# A nanobody against an FHA domain-containing protein

Our target is an FHA domain-containing protein from Inquilinus sp.

The target sequence: MGDRVQSIVIGRDERCDLIISSYFASRRHAVVEKRRDRFILTDESSNGTFVVPRQSAEIYLKRESLPLIGRGTISLGAAPGGDDAHTIDYAIGPPD

The starting nanobody, numbered sequentially along its chain: EVQLVESGGGLVQAGGSLRLSCVASGIISLSDYMAWYRQPPGNERDWVATIHVILMYYADSVKGRFTVSRDNAKNTLYLQMNSLEPEDTATYYCWDEKYNIWGQGTLVTVSS

The predicted pose of the binder on its target:
């Protein structure tokens, strides 16, 4: 990827870069930022953000940051396993 | 002039797989925000999948079966479609948010 994208704002608000229509998501829920050679996910929400890296345990973020590595899923405001409509996949690096 | 051209559609039996391609021309690199839509015969165009840099998001009806990806070296967006069902029959379009343009579409027919 080039240096064109500095951040991706995720949330319910129509002005977000990635709009997720979820009852549990905040208007401005989370931000994925490119910092040099990394992508950093930062939670800014009321209900938190759940991250499930592939083959790894669930991580809960509340006003915290996490470097995204490899592949996995992000769920806004509710734990995965219920309504997958608010789950976002991420993938960094070559396919498996 | 930026143009999108889809390919890879065809006739496939239920349970089969297809990979659709969307080649972009007239640009140096793919836009960061692109999507796949589909239009079943006689119906409205429905959202299928979105790719935004490293993030991918899918309609409920295709989650777990379809994978969107890109190859920047080839200026190509892909949709890998697995476990195809008759209700997946549609013309598939790629869409580029930056230029707000659509490709011509590629027809996928899934038979039982």
């Amino acid at each position: 990827m080039g240096d064109r994208v500095q951040s991706i704002v995720i949330g319910r608000d129509e002005r977000c870069d990635l709009i997720i229509s979820s009852y549990f998501a905040s208007r401005r829920h989370a931000v994925v930022e490119k910092r040099r050679d990394r992508f950093i996910l930062t939670d800014e929400s009321s209900n938190g953000t759940f991250v499930v890296p592939r083959q790894s345990a669930e991580i809960y973020l509340k006003r915290e940051s996490l470097p995204l590595i490899g592949r996995g899923t992000i769920s806004l405001g509710a734990a995965p396993g219920g309504d997958d409509a608010h789950t976002i996949d991420y993938a960094i690096g070559p396919p498996d | 002039e930026v143009q999108l051209v889809e390919s890879g559609g065809g006739l496939v039996q239920a349970g089969g797989s297809l990979r659709l391609s969307c080649v972009a021309s007239g640009i140096i690199s793919l836009s960061d925000y692109m999507a796949w839509y589909r239009q079943p015969p006689g119906n409205e165009r429905d959202w299928v999948a979105t790719i935004h840099v490293i993030l991918m998001y899918y309609a409920d009806s295709v989650k777990g079966r379809f994978t969107v990806s890109r190859d920047n070296a080839k200026n190509t967006l892909y949709l890998q479609m697995n476990s195809l069902e008759p209700e997946d029959t549609a013309t598939y379009y790629c869409w580029d948010e930056k230029y707000n343009i659509w490709g011509q579409g590629t027809l996928v027919t899934v038979s039982s």

All the structures and binding changes you will meet here were computed, and none was measured.

## 1. I54W

We begin in the nanobody's CDR2, where Ile54 packed against the target's Phe39 and Ile92 and made a backbone hydrogen bond with Ala91. With I54W, predicted affinity decreased sharply. No reliable pose emerged, but tryptophan was probably too bulky for this spot. The starting design remained our reference, the best so far.

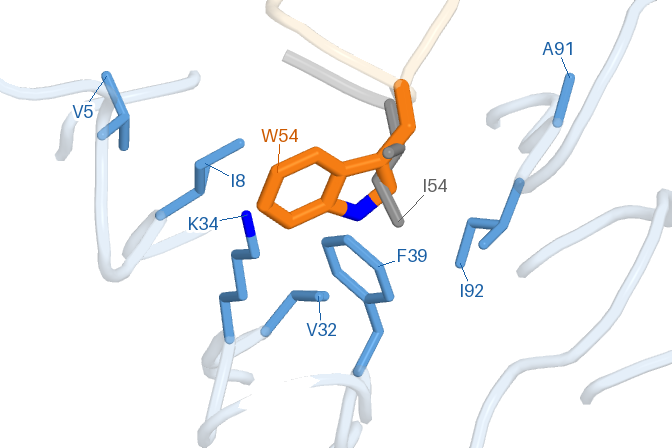
I54W near the target's Phe39, Ala91 and Ile92, with the old side chain in gray, the new one in orange and target residues in blue. Each close-up shows one of several predicted models, with close polar atoms joined by dashes; the discussion ignores those that don't recur across predictions.

## 2. L30P

L30P changed a CDR1 leucine with no lasting target contact. Predicted binding was essentially unchanged, and the reference stayed. Proline made no steady contact either, suggesting that this part of the loop could accept a stiffer backbone.

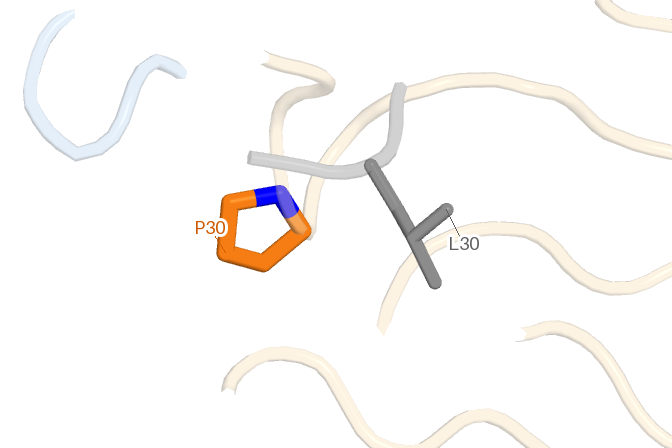
L30P, with the old binder laid onto the new pose and no target residue close enough to draw.

## 3. L30I, L55W, Y58W and K98G

Among these four positions, Leu55 was the most engaged, nestled among the target's Ile8, Ile10, Leu18, Val32 and Ile88. Tyr58 grazed the target's Asp89, Lys98 in CDR3 lay near its like-charged Arg4, and Leu30 had no steady partner.

The variant ranked far lower, gave no dependable pose and was dropped. Tryptophan may have overfilled the hydrophobic pocket around Leu55, though we cannot blame one mutation out of four.

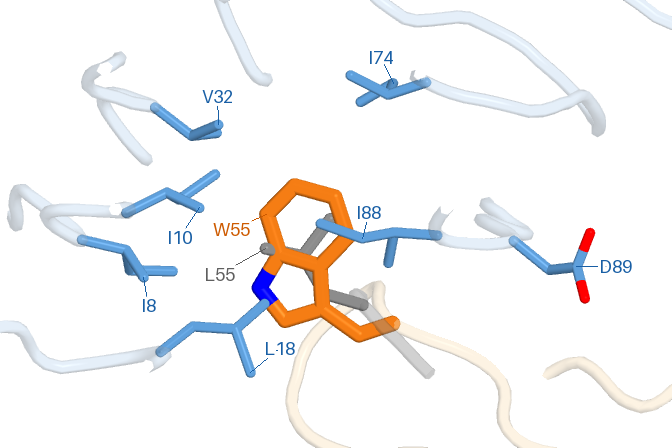
L55W among the target's Ile8, Ile10, Leu18, Val32 and Ile88.

## 4. S31V, I54L, Y57F and K98R

Here Ile54 and Lys98 changed alongside Ser31, which had no steady contact, and Tyr57, which packed on the target's Ile20 and hydrogen-bonded to the Ala85 backbone.

Conservative as most of this looks, the combination was computed to be strongly unfavorable and was discarded. The pose was too uncertain to interpret. Altered branching at 54 and the missing hydroxyl at 57 were both possible causes.

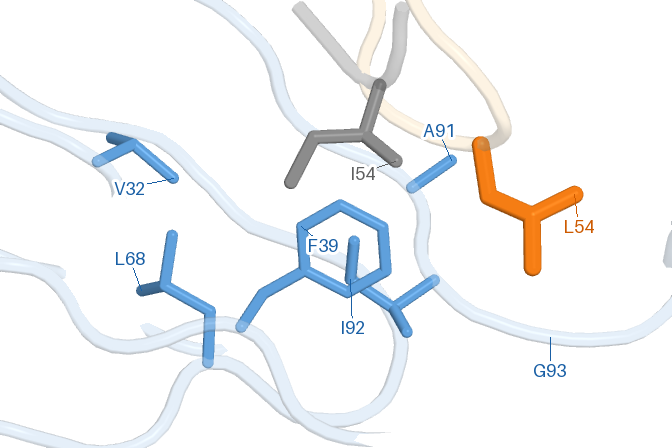
I54L near the target's Phe39, Ala91 and Ile92.

## 5. M56E

Met56 hydrogen-bonded, backbone to backbone, with the target's Asp89 and lay against Asp89, Tyr90 and Ala91. M56E reduced predicted binding, so methionine stayed.

The backbone bond survived, but the packing went, and the new carboxylate sat close to that of Asp89. Charge repulsion and lost packing plausibly shared the cost. The nanobody's Lys63 also shifted from the target's Asp84 to Thr87.

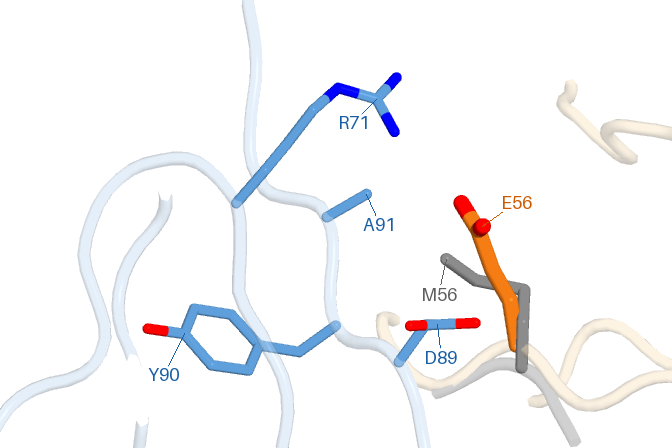
M56E beside the target's Asp89, Tyr90 and Ala91.

## 6. Y99L

Y99L replaced a CDR3 tyrosine that had no persistent contact with the target. Predicted affinity increased, and this variant became the reference.

Leucine made no steady contact either. Elsewhere, the nanobody's Ile54 gained packing on the target's Ala91, while His52 lost packing on Asp17 and Lys63 lost its hydrogen bond to Asp84. These shifts did not clearly explain the gain.

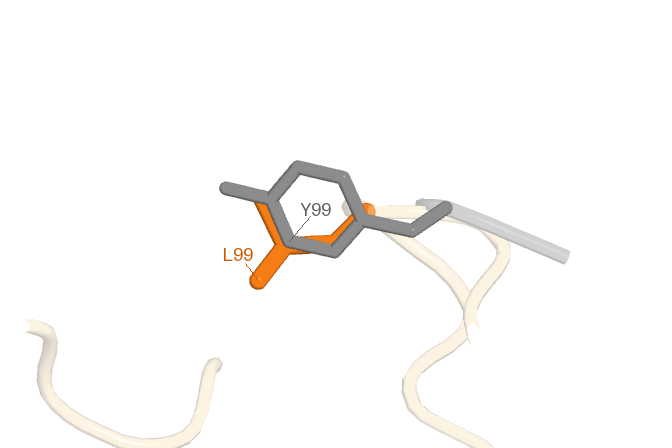
Y99L, with no target residue near enough to be shown.

## 7. H52L

Back in CDR2, His52 now hydrogen-bonded to the backbone of the target's Asp17 and rested on Leu18. H52L greatly improved predicted binding and was carried forward into the reference.

Leucine packed on the target's Ile8 and Asp17, although the nanobody's Leu55 lost touch with Val32. Notice that a hydrogen bond was given up. At the rim of a hydrophobic patch, nonpolar packing was apparently worth more than burying a polar ring.

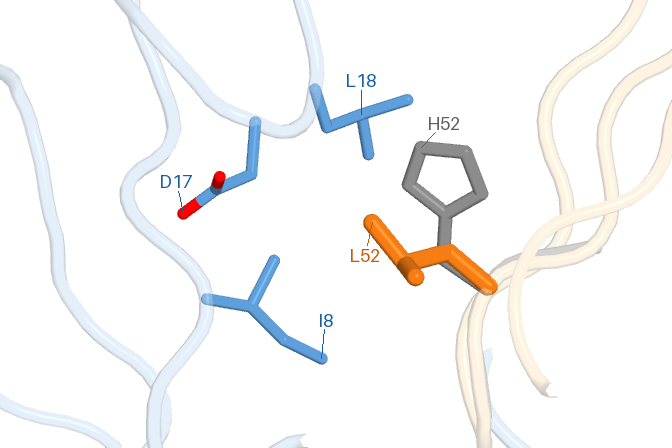
H52L next to the target's Ile8, Asp17 and Leu18.

## 8. Y57P

In this reference, Tyr57 lay across the target's Leu18, Ile20 and His86 and hydrogen-bonded to His86. The Y57P variant ranked lower and was set aside.

Proline kept only the Leu18 contact. It probably lacked the reach to cover Ile20, and may have strained the backbone. New contacts elsewhere, including a salt bridge from the nanobody's Lys98 to the target's Asp3, did not compensate.

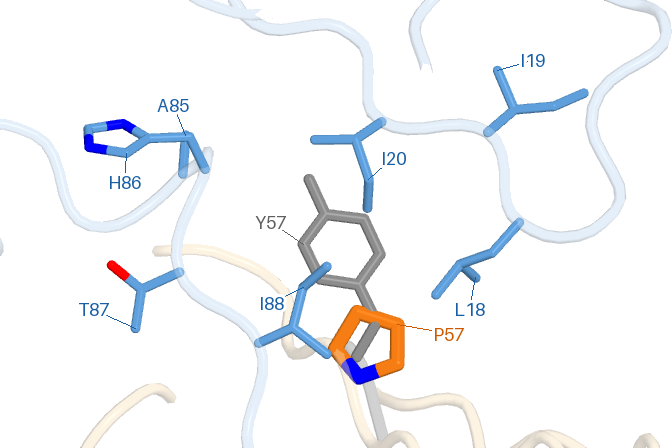
Y57P facing the target's Leu18, Ile20 and His86.

## 9. D32V, I54Y, L55W and M56N

This variant changed Asp32 in CDR1, which touched the target's Val5 and sat near the like-charged Asp3. It also replaced Ile54, Leu55 and Met56, the stretch lying along the target's Ile88 to Ile92.

Predicted affinity decreased steeply, and the reference held. There was no trustworthy pose to inspect. Crowding by two large aromatic rings would fit the earlier variants at 54 and 55, but the effects could not be separated.

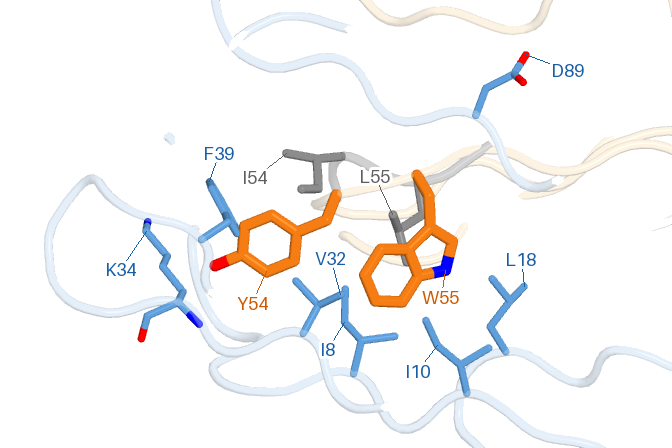
L55W and I54Y, laid onto the earlier design's pose, near the target's Ile8, Leu18, Val32 and Phe39.

## 10. Y33Q, M56L, Y57H and L99R

Tyr33 in CDR1 hydrogen-bonded to the backbone of the target's Asp17. It was mutated together with Met56 on Asp89 and Tyr90, Tyr57 on Leu18, Ile20 and His86, and the noncontacting Leu99. Predicted binding was about the same, so none of the four was kept.

Gln33 only brushed Asp17, Leu56 retained its backbone bond and packing with Asp89, and His57 packed on Ile20 and Ile88. Arg99 found no steady partner. Added contacts from the nanobody's Leu52, Leu55 and Lys63 may have offset the losses.

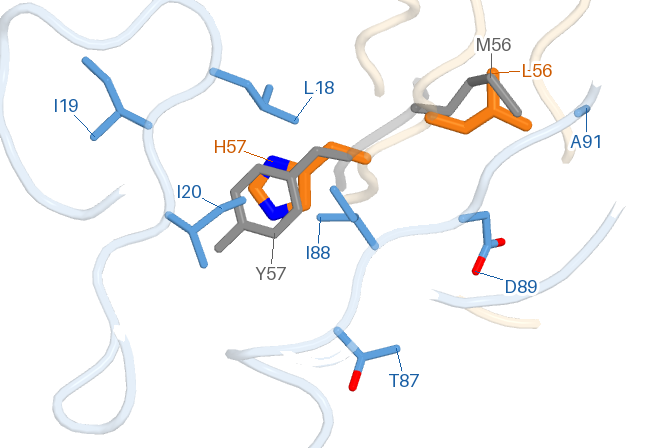
Y57H and M56L by the target's Ile20, Ile88 and Asp89.

## 11. D32N, Y33F, Y57F and Y58M

These mutations removed the charge of Asp32, near the target's Asp3 and Val5, and the hydroxyls of Tyr33 and Tyr57, residues hydrogen-bonded to Asp17 and His86 respectively. They also replaced Tyr58, which skimmed Ala85 and Asp89. The variant ranked much lower and went no further.

Phe57 still packed on the target's Leu18, Ile20 and Thr87, but both hydrogen bonds vanished, and the other three residues made little or no contact. Since losing the bond at 33 had been tolerated in variant 10, the one at 57 or the changes at 32 and 58 were likelier causes, though His57 had also lacked a bond there.

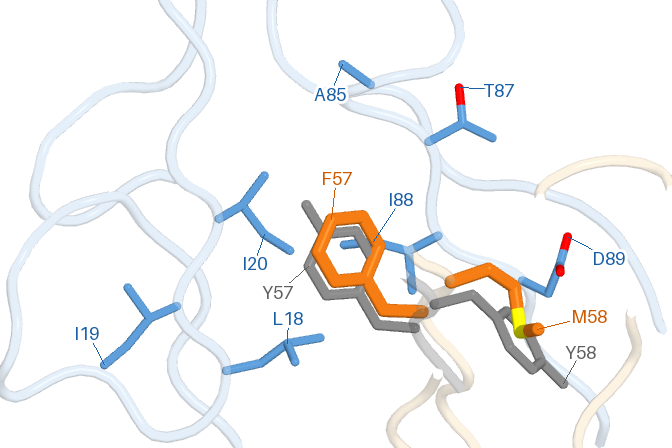
Y57F and Y58M near the target's Leu18, Ile20, Thr87 and Asp89.

## 12. D32T, Y33R, L52A and M56I

Next came Leu52, which packed on the target's Ile8 and Asp17, along with Asp32 on Val5, Tyr33 on Asp17, and Met56 on Asp89 and Tyr90. Predicted binding was heavily reduced, leaving the reference in place.

Arg33 and Ile56 preserved their hydrogen bonds, but Thr32 lost contact and Ala52 hardly reached the target's Ile8. Given what leucine had brought to position 52, shrinking it was a plausible, though unisolated, cause.

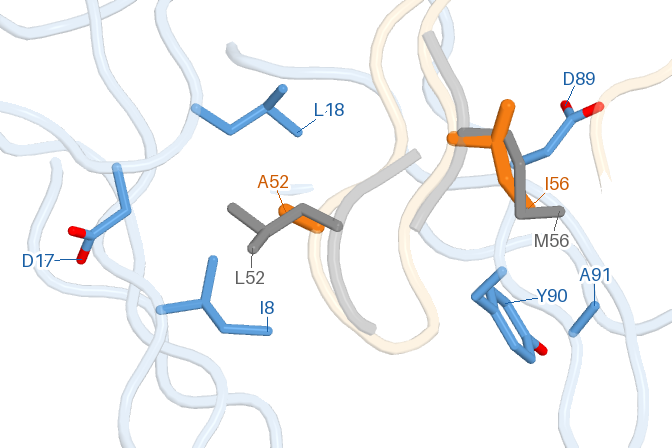
M56I and L52A with the target's Asp89, Tyr90, Ile8 and Asp17.

## 13. Y57H

Now take Y57H alone, replacing the tyrosine that covered the target's Leu18, Ile20 and His86. Predicted affinity hardly moved, and the reference was retained. Histidine packed on Ile20 and hydrogen-bonded to the Ala85 backbone instead of His86, so a smaller polar ring could apparently do a similar job.

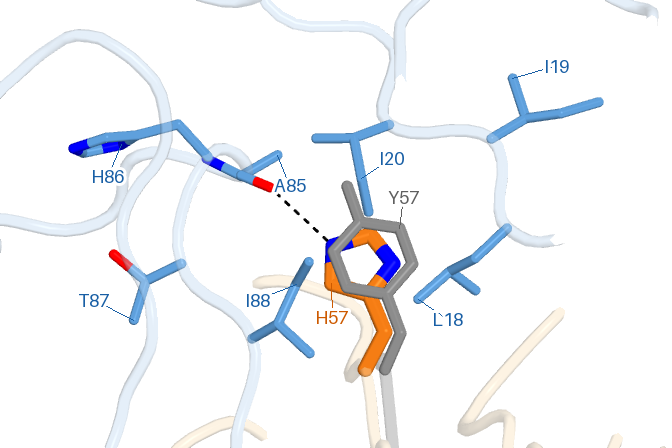
Y57H near the target's Ile20, Ala85 and His86.

## 14. V53K, I54L, L55S and M56I

Four consecutive CDR2 residues changed here: Val53, which packed on the target's Val5, Ile8 and Phe39, then Ile54, the pocket-filling Leu55, and Met56.

The set was computed to be highly unfavorable and was not adopted. No convincing pose was found. A charged lysine and a small polar serine would be poor partners for this hydrophobic surface, although neither was tested alone.

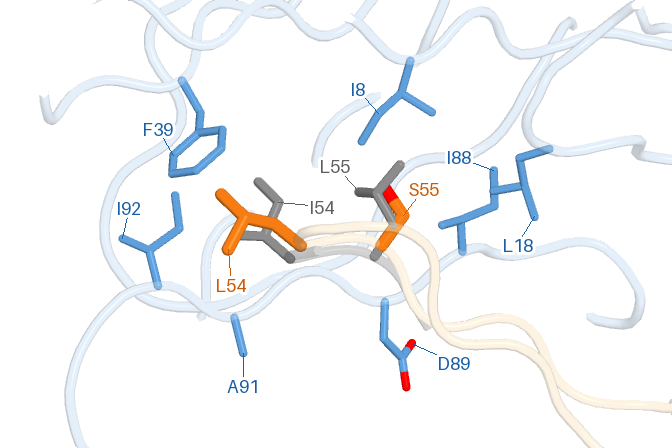
L55S and I54L, laid onto the earlier design's pose, near the target's Ile8, Leu18, Phe39 and Ile92.

## 15. S29D, L30P, Y33L and Y57H

Ser29 and Leu30 had no steady target contacts, while Tyr33 and Tyr57 hydrogen-bonded to the target's Asp17 and His86. With all four mutated, the variant ranked higher and took over as the reference.

Asp29 and Pro30 made no lasting contacts, Leu33 lightly touched Asp17 and Leu18, and His57 again engaged Ile20 and the Ala85 backbone. The nanobody's Leu52 gained packing on Leu18, and Met56 on Ala91. L30P and Y57H had each been neutral alone, so the benefit may have come from S29D, Y33L or the combination.

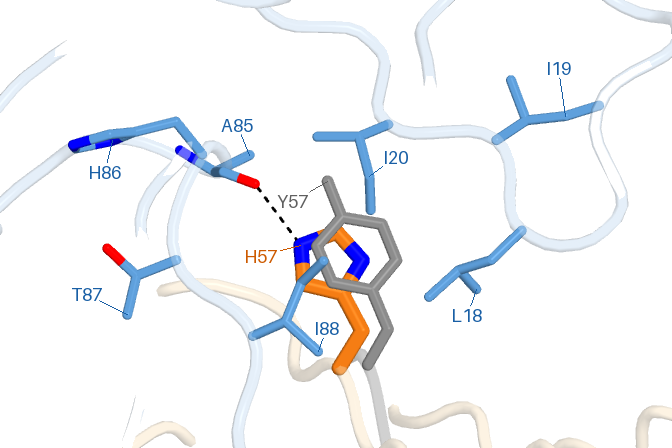
Y57H alongside the target's Leu18, Ile20 and Ala85.

## 16. H57Y

H57Y restored tyrosine where histidine touched the target's Ile20 and Ala85. Predicted binding was effectively unchanged, so histidine stayed. Tyrosine packed on Ile20, His86 and Thr87 and hydrogen-bonded to His86, while the nanobody's Met56 lost its Ala91 contact. Once again, the two rings seemed interchangeable.

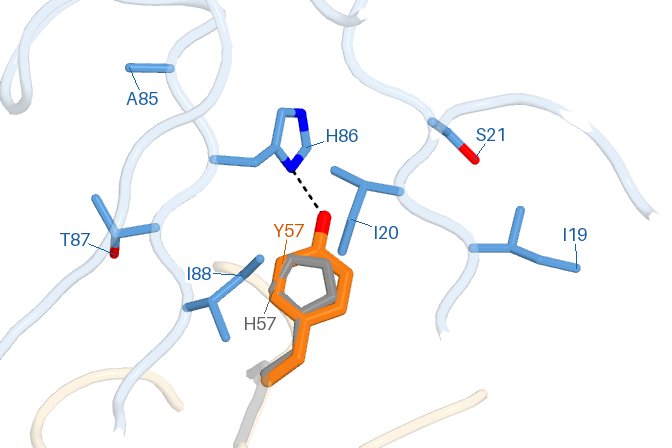
H57Y beside the target's Ile20, His86 and Thr87.

## 17. L52M

Leu52 by now packed on the target's Ile8, Asp17 and Leu18. L52M ranked level with the reference and was not kept. Methionine held Ile8 and Asp17 but not Leu18, while the nanobody's Leu55 regained Val32. A nonpolar side chain of similar size seemed sufficient.

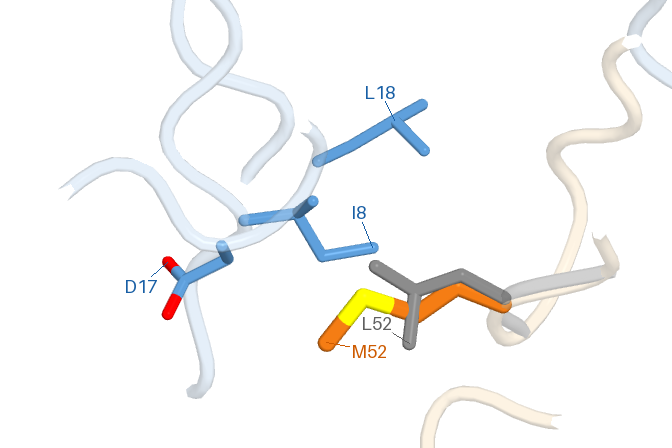
L52M against the target's Ile8, Asp17 and Leu18.

## 18. V53L

V53L lengthened the valine that rested on the target's Ile8 and Phe39. It made no appreciable difference to predicted affinity, and valine remained. Leucine kept only Ile8, while the nanobody's Ile54 gained packing on Ala91, perhaps an even trade.

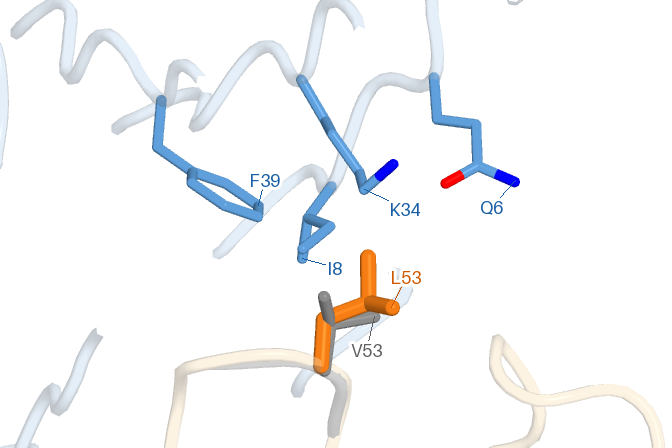
V53L near the target's Ile8 and Phe39.

## What this target wants from a binder

The best design was variant 15, which carried S29D, L30P, Y33L, H52L, Y57H and Y99L. It had a confidently modelled interface and ranked far higher than the start.

Its sequence: EVQLVESGGGLVQAGGSLRLSCVASGIIDPSDLMAWYRQPPGNERDWVATILVILMHYADSVKGRFTVSRDNAKNTLYLQMNSLEPEDTATYYCWDEKLNIWGQGTLVTVSS

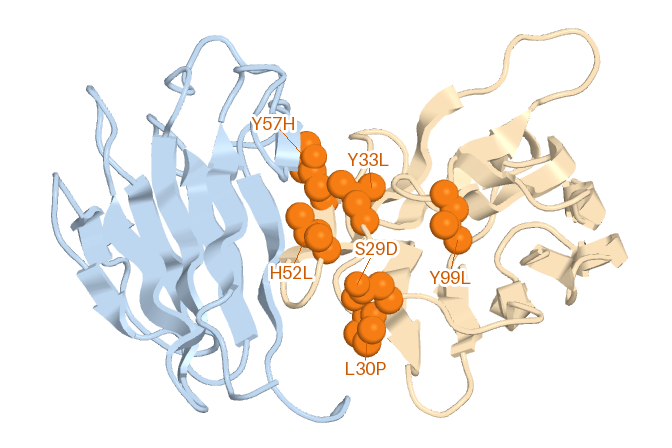
The final complex, with the target in pale blue, the binder in pale orange and side chains that differ from the start as orange spheres.

So what should you take away? CDR2 residues 52 to 57 carried the interface, and the predictions favored aliphatic side chains along most of that stretch: leucine or methionine at 52 against the target's Ile8 and Asp17, valine or leucine at 53 on Ile8, isoleucine at 54 against Phe39 and Ile92, and leucine at 55 among Ile8, Ile10, Leu18 and Ile88.

Backbone hydrogen bonds tied binder positions 54 and 56 to the target's Ala91 and Asp89. At 56, the predictions favored methionine, with leucine tolerated in one combination. At 57, they favored a ring able to cover Ile20 and offer a hydrogen bond, either histidine or tyrosine. Changes outside this stretch also improved predicted binding, for reasons the contacts left unclear.

The predictions argued against tryptophan at 54, glutamate at 56 beside the target's Asp89, and proline at 57. More tentatively, because the evidence came from combined mutations, they disfavored alanine at 52, lysine at 53, phenylalanine at 57, and either bulky or small polar side chains in place of Leu55.